Scientist: The starting design is a 94-residue minibinder against a tetratricopeptide repeat protein from Cyanophyceae. How does it sit?

Target: AIKINPNYSDAYYNWGNARSTLGDKKGAIEDYSQAIKINPNYSDAYYNWGNARSTLGDKKGAIEDFQKAADLYKKQGKTADYTDAINRVKKLQ

Starting binder: MEKIKKEFKELVKKLEKNKDDPKKFAKYSKELFKLFIEAVKEGLSPTEFFEVLQKLSDDAKKLLNKEFKKEFKKLVKKYGINPDDVRNFNLFPQ

Backbone model:
């Protein structure tokens, strides 16, 4: 069996950030999805996935992503990040 | 693809060799960042590049992460992107 290397999730996350910055939001979404598949607790990947989906007009998907990021940030004790993610949800509602 | 991967491996070796030389380390970090962006634009697989980066010592990884954050900030600014939209760029987050 192939061991899941959590560092592969980091690779996809960084690739997604680069693609998003370069304007390839659809490609970035694919990358963030892979990062999350490898590491389902990757709070920043959910947050950036939400930003990419929001930019593409997928408000409902973005709300789901930001809410998941918020839940994870809260569990991780990242209060400022939690607040920011909740504000993103409120802005889209 | 093979050319980009070869150059990537060479730059990673130079980074490790020069981790105590800030000018050379910064120079090679910039070159590696350009190659990273080129690889992204070409649609290459991230896992192979990640595996090469993992060969760096912990000290070199920390330095490279700092240099890449700086270069990424420049890229975000160049494209007029809100930095909050591409949160927490980290080559080695955990």
């Amino acid at each position: 069996a192939i061991k899941i290397n959590p560092n592969y999730s980091d690779a996809y996350y960084n690739w997604g950030n680069a693609r998003s910055t370069l304007g390839d939001k659809k490609g970035a979404i694919e990358d963030y999805s892979q990062a999350i598949k490898i590491n389902p607790n990757y709070s920043d990947a959910y947050y950036n996935w939400g930003n990419a989906r929001s930019t593409l007009g997928d408000k409902k998907g973005a709300i789901e992503d930001f809410q998941k990021a918020a839940d994870l940030y809260k569990k991780q004790g990242k209060t400022a990040d939690y607040t920011d993610a909740i504000n993103r949800v409120k802005k889209l509602q | 693809m093979e050319k980009i991967k070869k150059e990537f491996k060479e730059l990673v070796k130079k980074l490790e060799k020069n981790k105590d030389d800030p000018k050379k380390f910064a120079k090679y970090s910039k070159e590696l960042f350009k190659l990273f962006i080129e690889a992204v634009k070409e649609g290459l697989s991230p896992t192979e590049f990640f595996e090469v980066l993992q060969k760096l010592s912990d000290d070199a990884k920390k330095l490279l992460n700092k240099e890449f954050k700086k270069e990424f900030k420049k890229l975000v600014k160049k494209y007029g992107i809100n930095p909050d939209d591409v949160r927490n760029f980290n080559l080695f987050p955990q």

Colleague: Its second, third and fourth helices cover the target's helical surface from Tyr8 to Leu22. Its tail loop places Arg87 near target Asp81 and Asp84. All structures and binding outcomes here are computed, not measured. Each step modifies the best design so far, the template.

Scientist: Is the T47F, V76S, Y79I, N88H variant predicted to be the better binder?

Colleague: No, worse, so the template stays. Binder His88 hydrogen-bonds to target Asp81, where Asn88 bonded to Asp44. Binder Phe47 adds packing on target Ala11, but binder Glu51 loses target Tyr8.

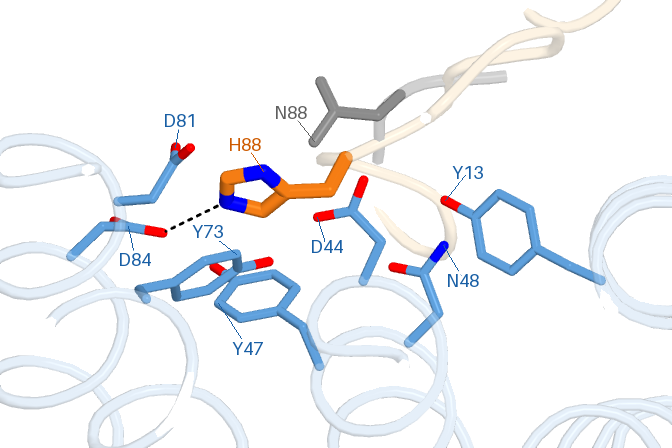
N88H near target Asp44 and Asp81, with the old side chain gray, the new orange and target residues blue. Only one of the repeated predictions is pictured each time, with dashes for its possible hydrogen bonds; only those that persist from model to model count as bonds in the text.

Scientist: I need something at least as good as the template. Does F50Q, E51K, V76L, P93S clear that bar?

Colleague: Yes, it is predicted to surpass it, and becomes the template. Binder Ser93 hydrogen-bonds through backbone and side chain to target Asp10, where proline only packed. The larger Leu76 packs against target Thr21. Binder Gln50 and Lys51 still lie on target Tyr8, though Glu51's hydrogen bond goes. No replacement earns the credit alone.

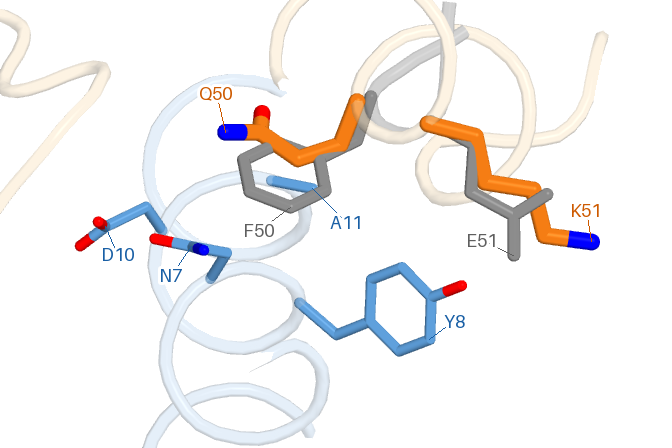
F50Q and E51K beside target Asn7, Tyr8 and Ala11.

Scientist: Does L75F, L76F, F89R, F92W show enhanced affinity?

Colleague: No, predicted affinity is diminished. Binder Arg89 abandons packing on target Asn14 and Asn17 for salt bridges with Asp44 and Asp81, but nears the target's like-charged Lys78. Tail backbone bonds to target Tyr13 and Asn14 vanish, perhaps outweighing binder Phe75's broader packing.

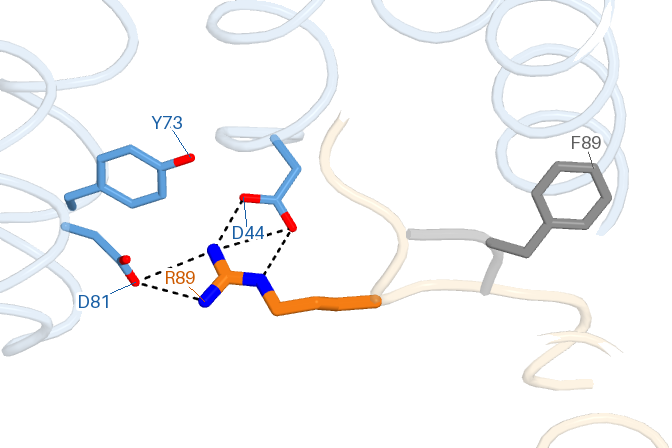
F89R near target Asp44 and Asp81, with the old binder overlaid on the new pose.

Scientist: Would V40W with Q50N hurt the binder's grip?

Colleague: Yes, predicted binding weakens greatly. Binder Val40 fits against target Trp15, Ala18 and Arg19; tryptophan trades Ala18 for Leu22, possibly because of its bulk. The shorter binder Asn50 misses target Tyr8.

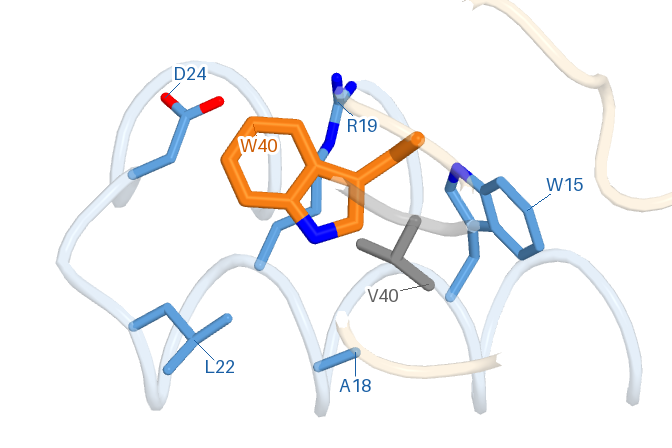
V40W among target Trp15, Ala18, Arg19 and Leu22.

Scientist: Suppose I say L75F with F89I would impair recognition. True?

Colleague: Not true; predicted recognition improves, and this becomes the template. Binder Phe75 extends leucine's contact with target Thr21 to Leu22, plausibly burying more nonpolar surface. Binder Ile89 keeps phenylalanine's packing on target Asn14 and Asn17.

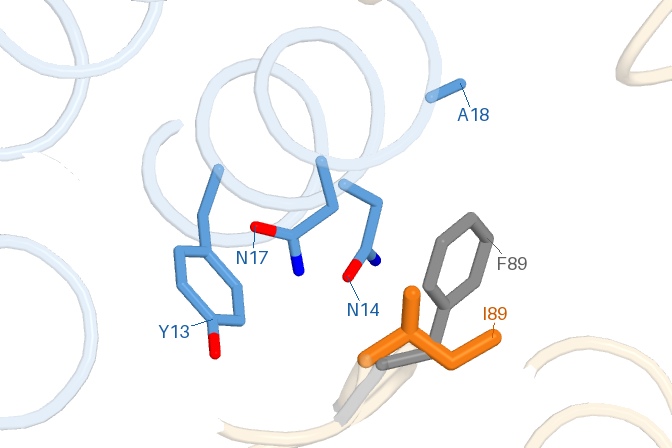
F89I beside target Asn14 and Asn17.

Scientist: Would you expect F36H, A39D, F49L, Q54A to help engagement?

Colleague: No, they should hinder it. Binder positions 36 and 49 largely let go of target Trp15, and Asp39 puts a charge against its ring, which probably prefers nonpolar cover. Binder Ala54 loses target Asn5.

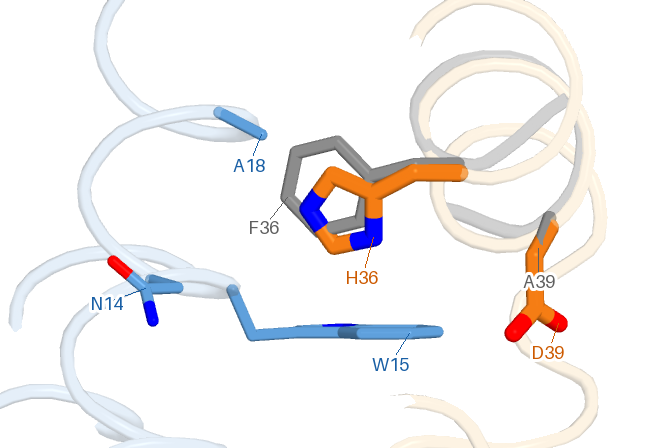
F36H and A39D beside target Asn14, Trp15 and Ala18.

Scientist: Is V40R, L44Y, R87Q, L91K predicted to bind better?

Colleague: No, far worse. No reliable placement emerges, so new contacts are unknown. Neutral glutamine cannot reproduce binder Arg87's salt bridges to target Asp44, Asp81 and Asp84, which may contribute.

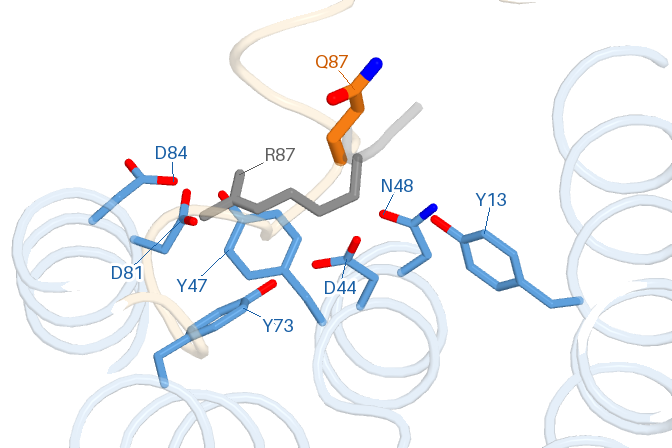
R87Q near target Asp44, Asp81 and Asp84, with the variant overlaid on the earlier pose.

Scientist: Does L76F with R87F at least match the template?

Colleague: No, it is predicted to fall far short. Binder Phe76 still contacts target Thr21, but Phe87 only grazes target Tyr13 and Asn48. Arginine's salt bridges and hydrogen bonds disappear, likely leaving the acidic site unsatisfied.

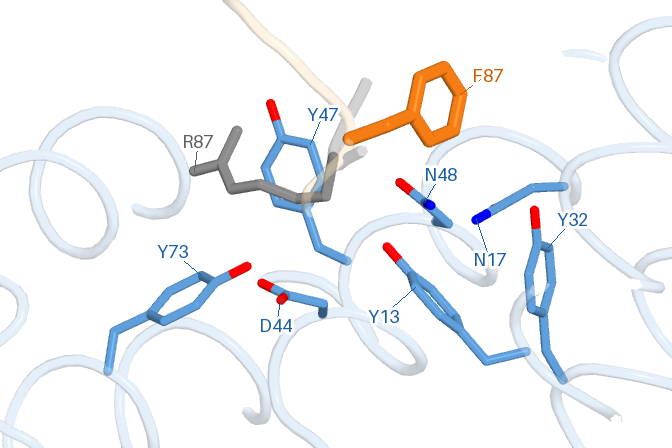
R87F near target Tyr13, Asp44 and Asn48.

Scientist: Does T47E, I81Q, I89F, S93P enhance affinity?

Colleague: No, computed affinity drops sharply. Binder Glu47 adds a hydrogen bond to target Tyr12, but Phe89 misses target Asn17. Binder Pro93, lacking both hydroxyl and backbone NH, forfeits serine's bonds to target Asp10.

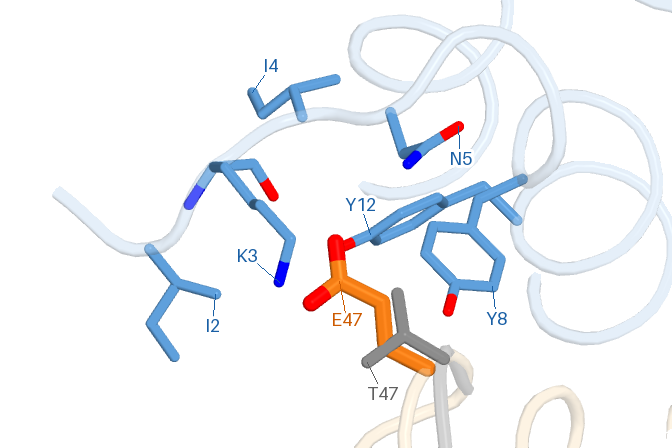
T47E beside target Tyr8 and Tyr12.

Scientist: Would F49N, K51R, L91I, S93N loosen the grip?

Colleague: Yes, considerably, by prediction. Binder Asn49 and Arg51 lose steady contact with target Trp15 and Tyr8, respectively. Binder Asn93 retains only the backbone bond to target Asp10.

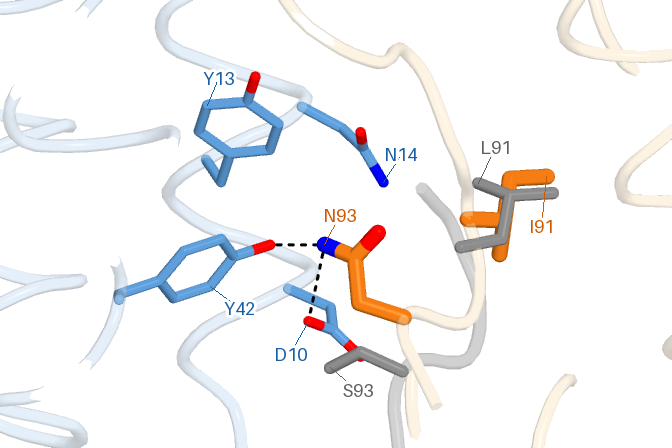
S93N and L91I near target Asp10 and Asn14.

Scientist: V40L, L44H, I81L, R87K would impair recognition: true or false?

Colleague: True, predicted recognition suffers badly. The binder's new leucines preserve their predecessors' contacts. Its Lys87 keeps the salt bridge to target Asp84 but misses Asp44, Asp81 and Tyr73, suggesting that arginine's broad, forked tip matters beyond its charge.

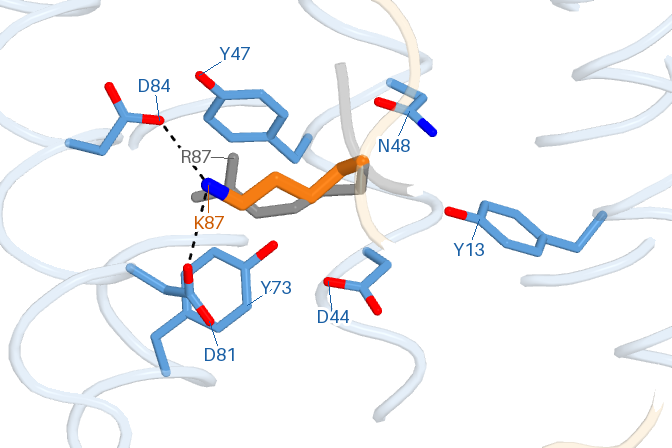
R87K among target Asp44, Tyr73, Asp81 and Asp84.

Scientist: Should T47E with N82P help the binder engage?

Colleague: No, predicted engagement seems unaffected, and the template stays. Binder Glu47 again bonds to target Tyr12, while Arg87 loses its bridge to target Asp44. Binder position 82 stays clear of the target. An added hydrogen bond need not bring a gain.

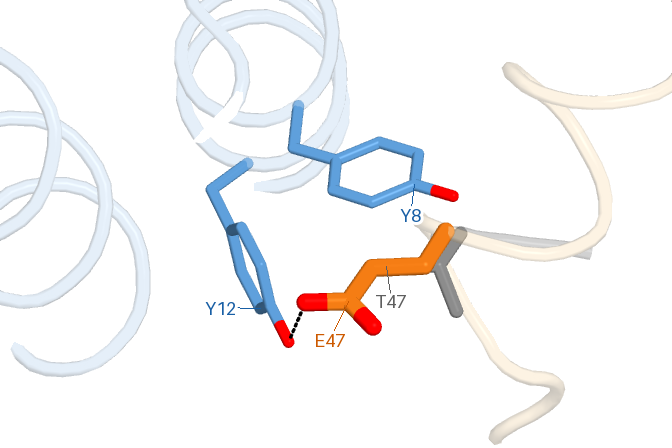
T47E against target Tyr8 and Tyr12.

Scientist: Is L44R with F49R predicted to be the better binder?

Colleague: No, much worse. Binder Arg44 gains a backbone bond to target Trp15, and Arg49 still lies against it, but charged side chains may suit that ring less well than nonpolar ones. Binder Arg87 also loses bonds to target Asp44 and Tyr73.

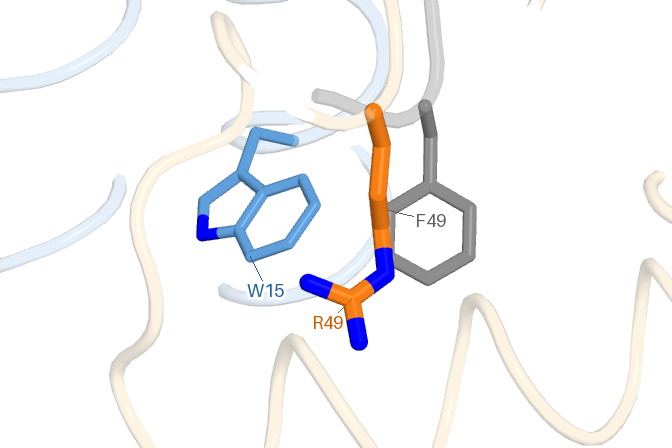
F49R beside target Trp15.

Scientist: Does V40A with D85Q clear the template's bar?

Colleague: No, the prediction falls well below it. The small binder Ala40 keeps target Trp15 but loses Ala18 and Arg19. Neutral Gln85 gives up binder Asp85's salt bridge to target Arg88, along with backbone bonds there and to Asn51.

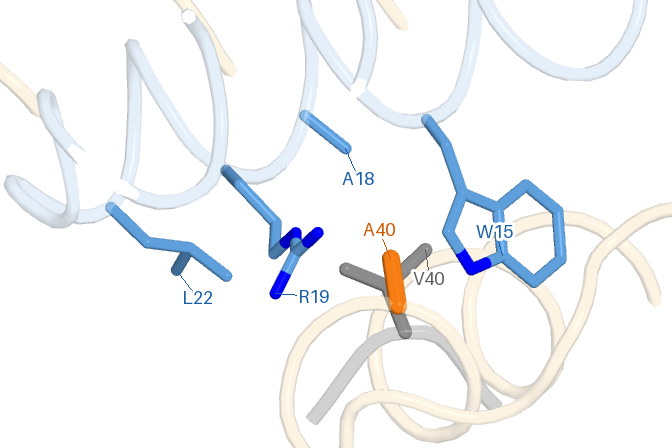
V40A near target Trp15, Ala18 and Arg19.

Scientist: Does A39W, T47V, R87H, S93M show enhanced affinity?

Colleague: No, modelled affinity is greatly diminished. Binder His87 hydrogen-bonds to target Tyr73 and Asp84 but, being mostly neutral, forms no salt bridges. Binder Met93 replaces serine's side-chain bond to target Asp10 with packing.

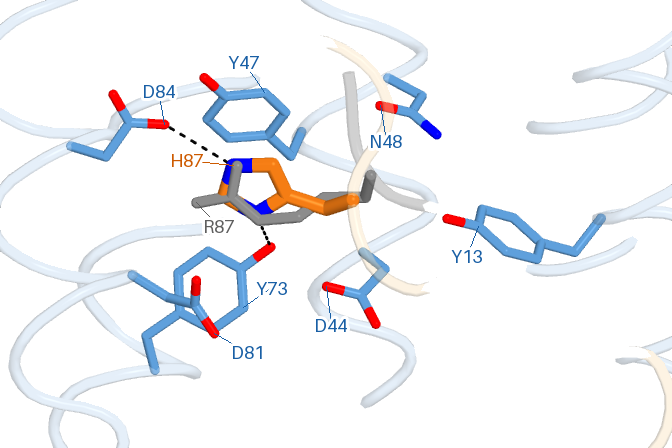
R87H among target Asp44, Tyr73, Asp81 and Asp84.

Scientist: Would V40I with S93P hurt the grip?

Colleague: Yes, predicted binding weakens greatly. Though only slightly larger than valine, binder Ile40 loses target Ala18. Binder Pro93 leaves target Asp10 for Pro6 and Asn7. Either change could be responsible.

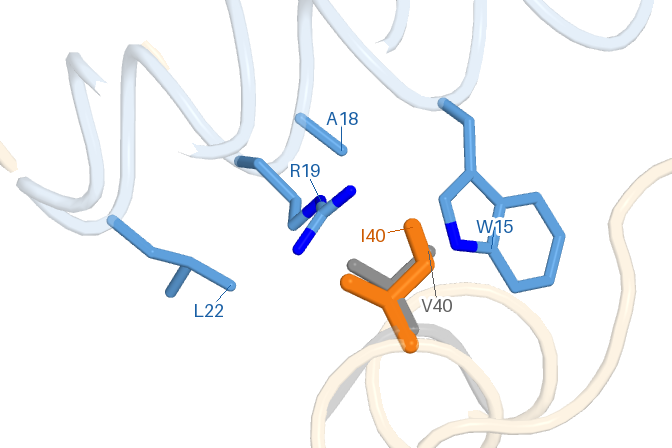
V40I near target Trp15, Ala18 and Arg19.

Scientist: Is it true that P46T with E67F would impair recognition?

Colleague: True, and severely in the prediction. Binder Pro46 nestles against target Ala11, Tyr12 and Trp15; threonine keeps only Trp15, suggesting proline's ring fits better. Binder position 67 has no lasting target contact either way.

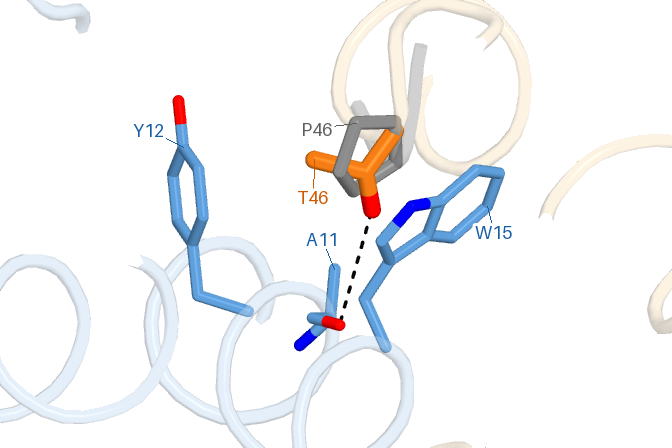
P46T beside target Ala11, Tyr12 and Trp15.

Scientist: Would you expect K51P with I81F to help engagement?

Colleague: No, they should hinder it. Binder Pro51 and Phe81 still touch target Tyr8 and Thr21, respectively, so their contacts don't explain the result. Proline may strain the binder's third helix.

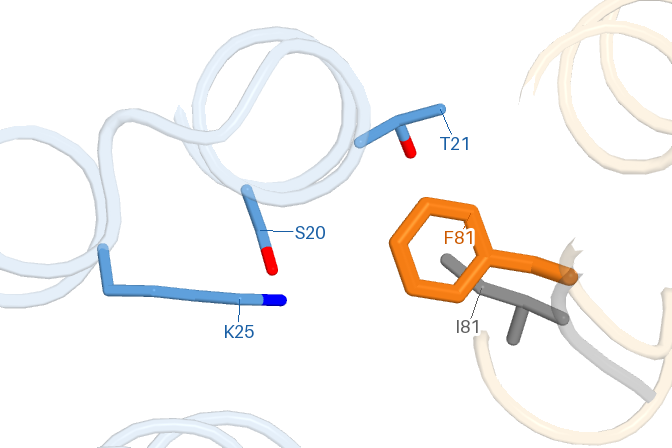
I81F beside target Thr21.

Scientist: Which design comes out best?

Colleague: The template carrying F50Q, E51K, L75F, V76L, F89I and P93S. It is predicted to bind far better than the start, with a confidently modelled interface.

Final binder: MEKIKKEFKELVKKLEKNKDDPKKFAKYSKELFKLFIEAVKEGLSPTEFQKVLQKLSDDAKKLLNKEFKKEFKKFLKKYGINPDDVRNINLFSQ

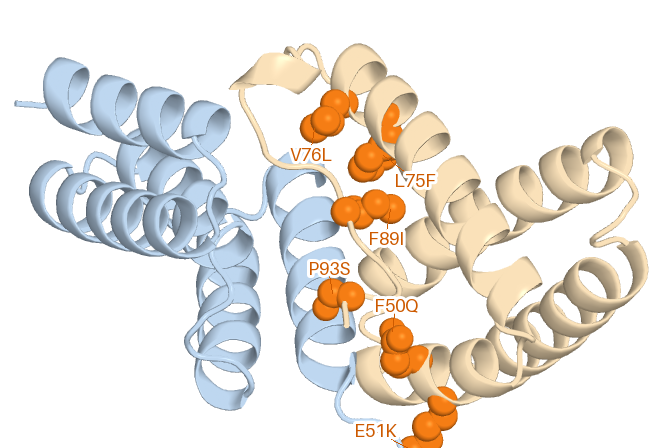
The final complex, with the target pale blue, the binder pale orange and side chains that differ from the start as orange spheres.

Scientist: What does this target want from a binder?

Colleague: Replacements come in groups, so individual roles are inferred. The predictions favor nonpolar cover around target Trp15 from binder Phe36, Ala39, Val40, Pro46 and Phe49, and around target Thr21 and Leu22 from binder Phe75 and Leu76. Binder Gln50 and Lys51 suit target Tyr8.

In the binder's tail, they favor Arg87 for the target's aspartate cluster, acidic Asp85 opposite target Arg88, hydrophobic Ile89 against target Asn14 and Asn17, and Ser93 donating hydrogen bonds to target Asp10. They argue against resizing binder Val40, introducing charges beside target Trp15, removing the hydroxyl at binder position 93, or replacing binder Arg87, even with lysine.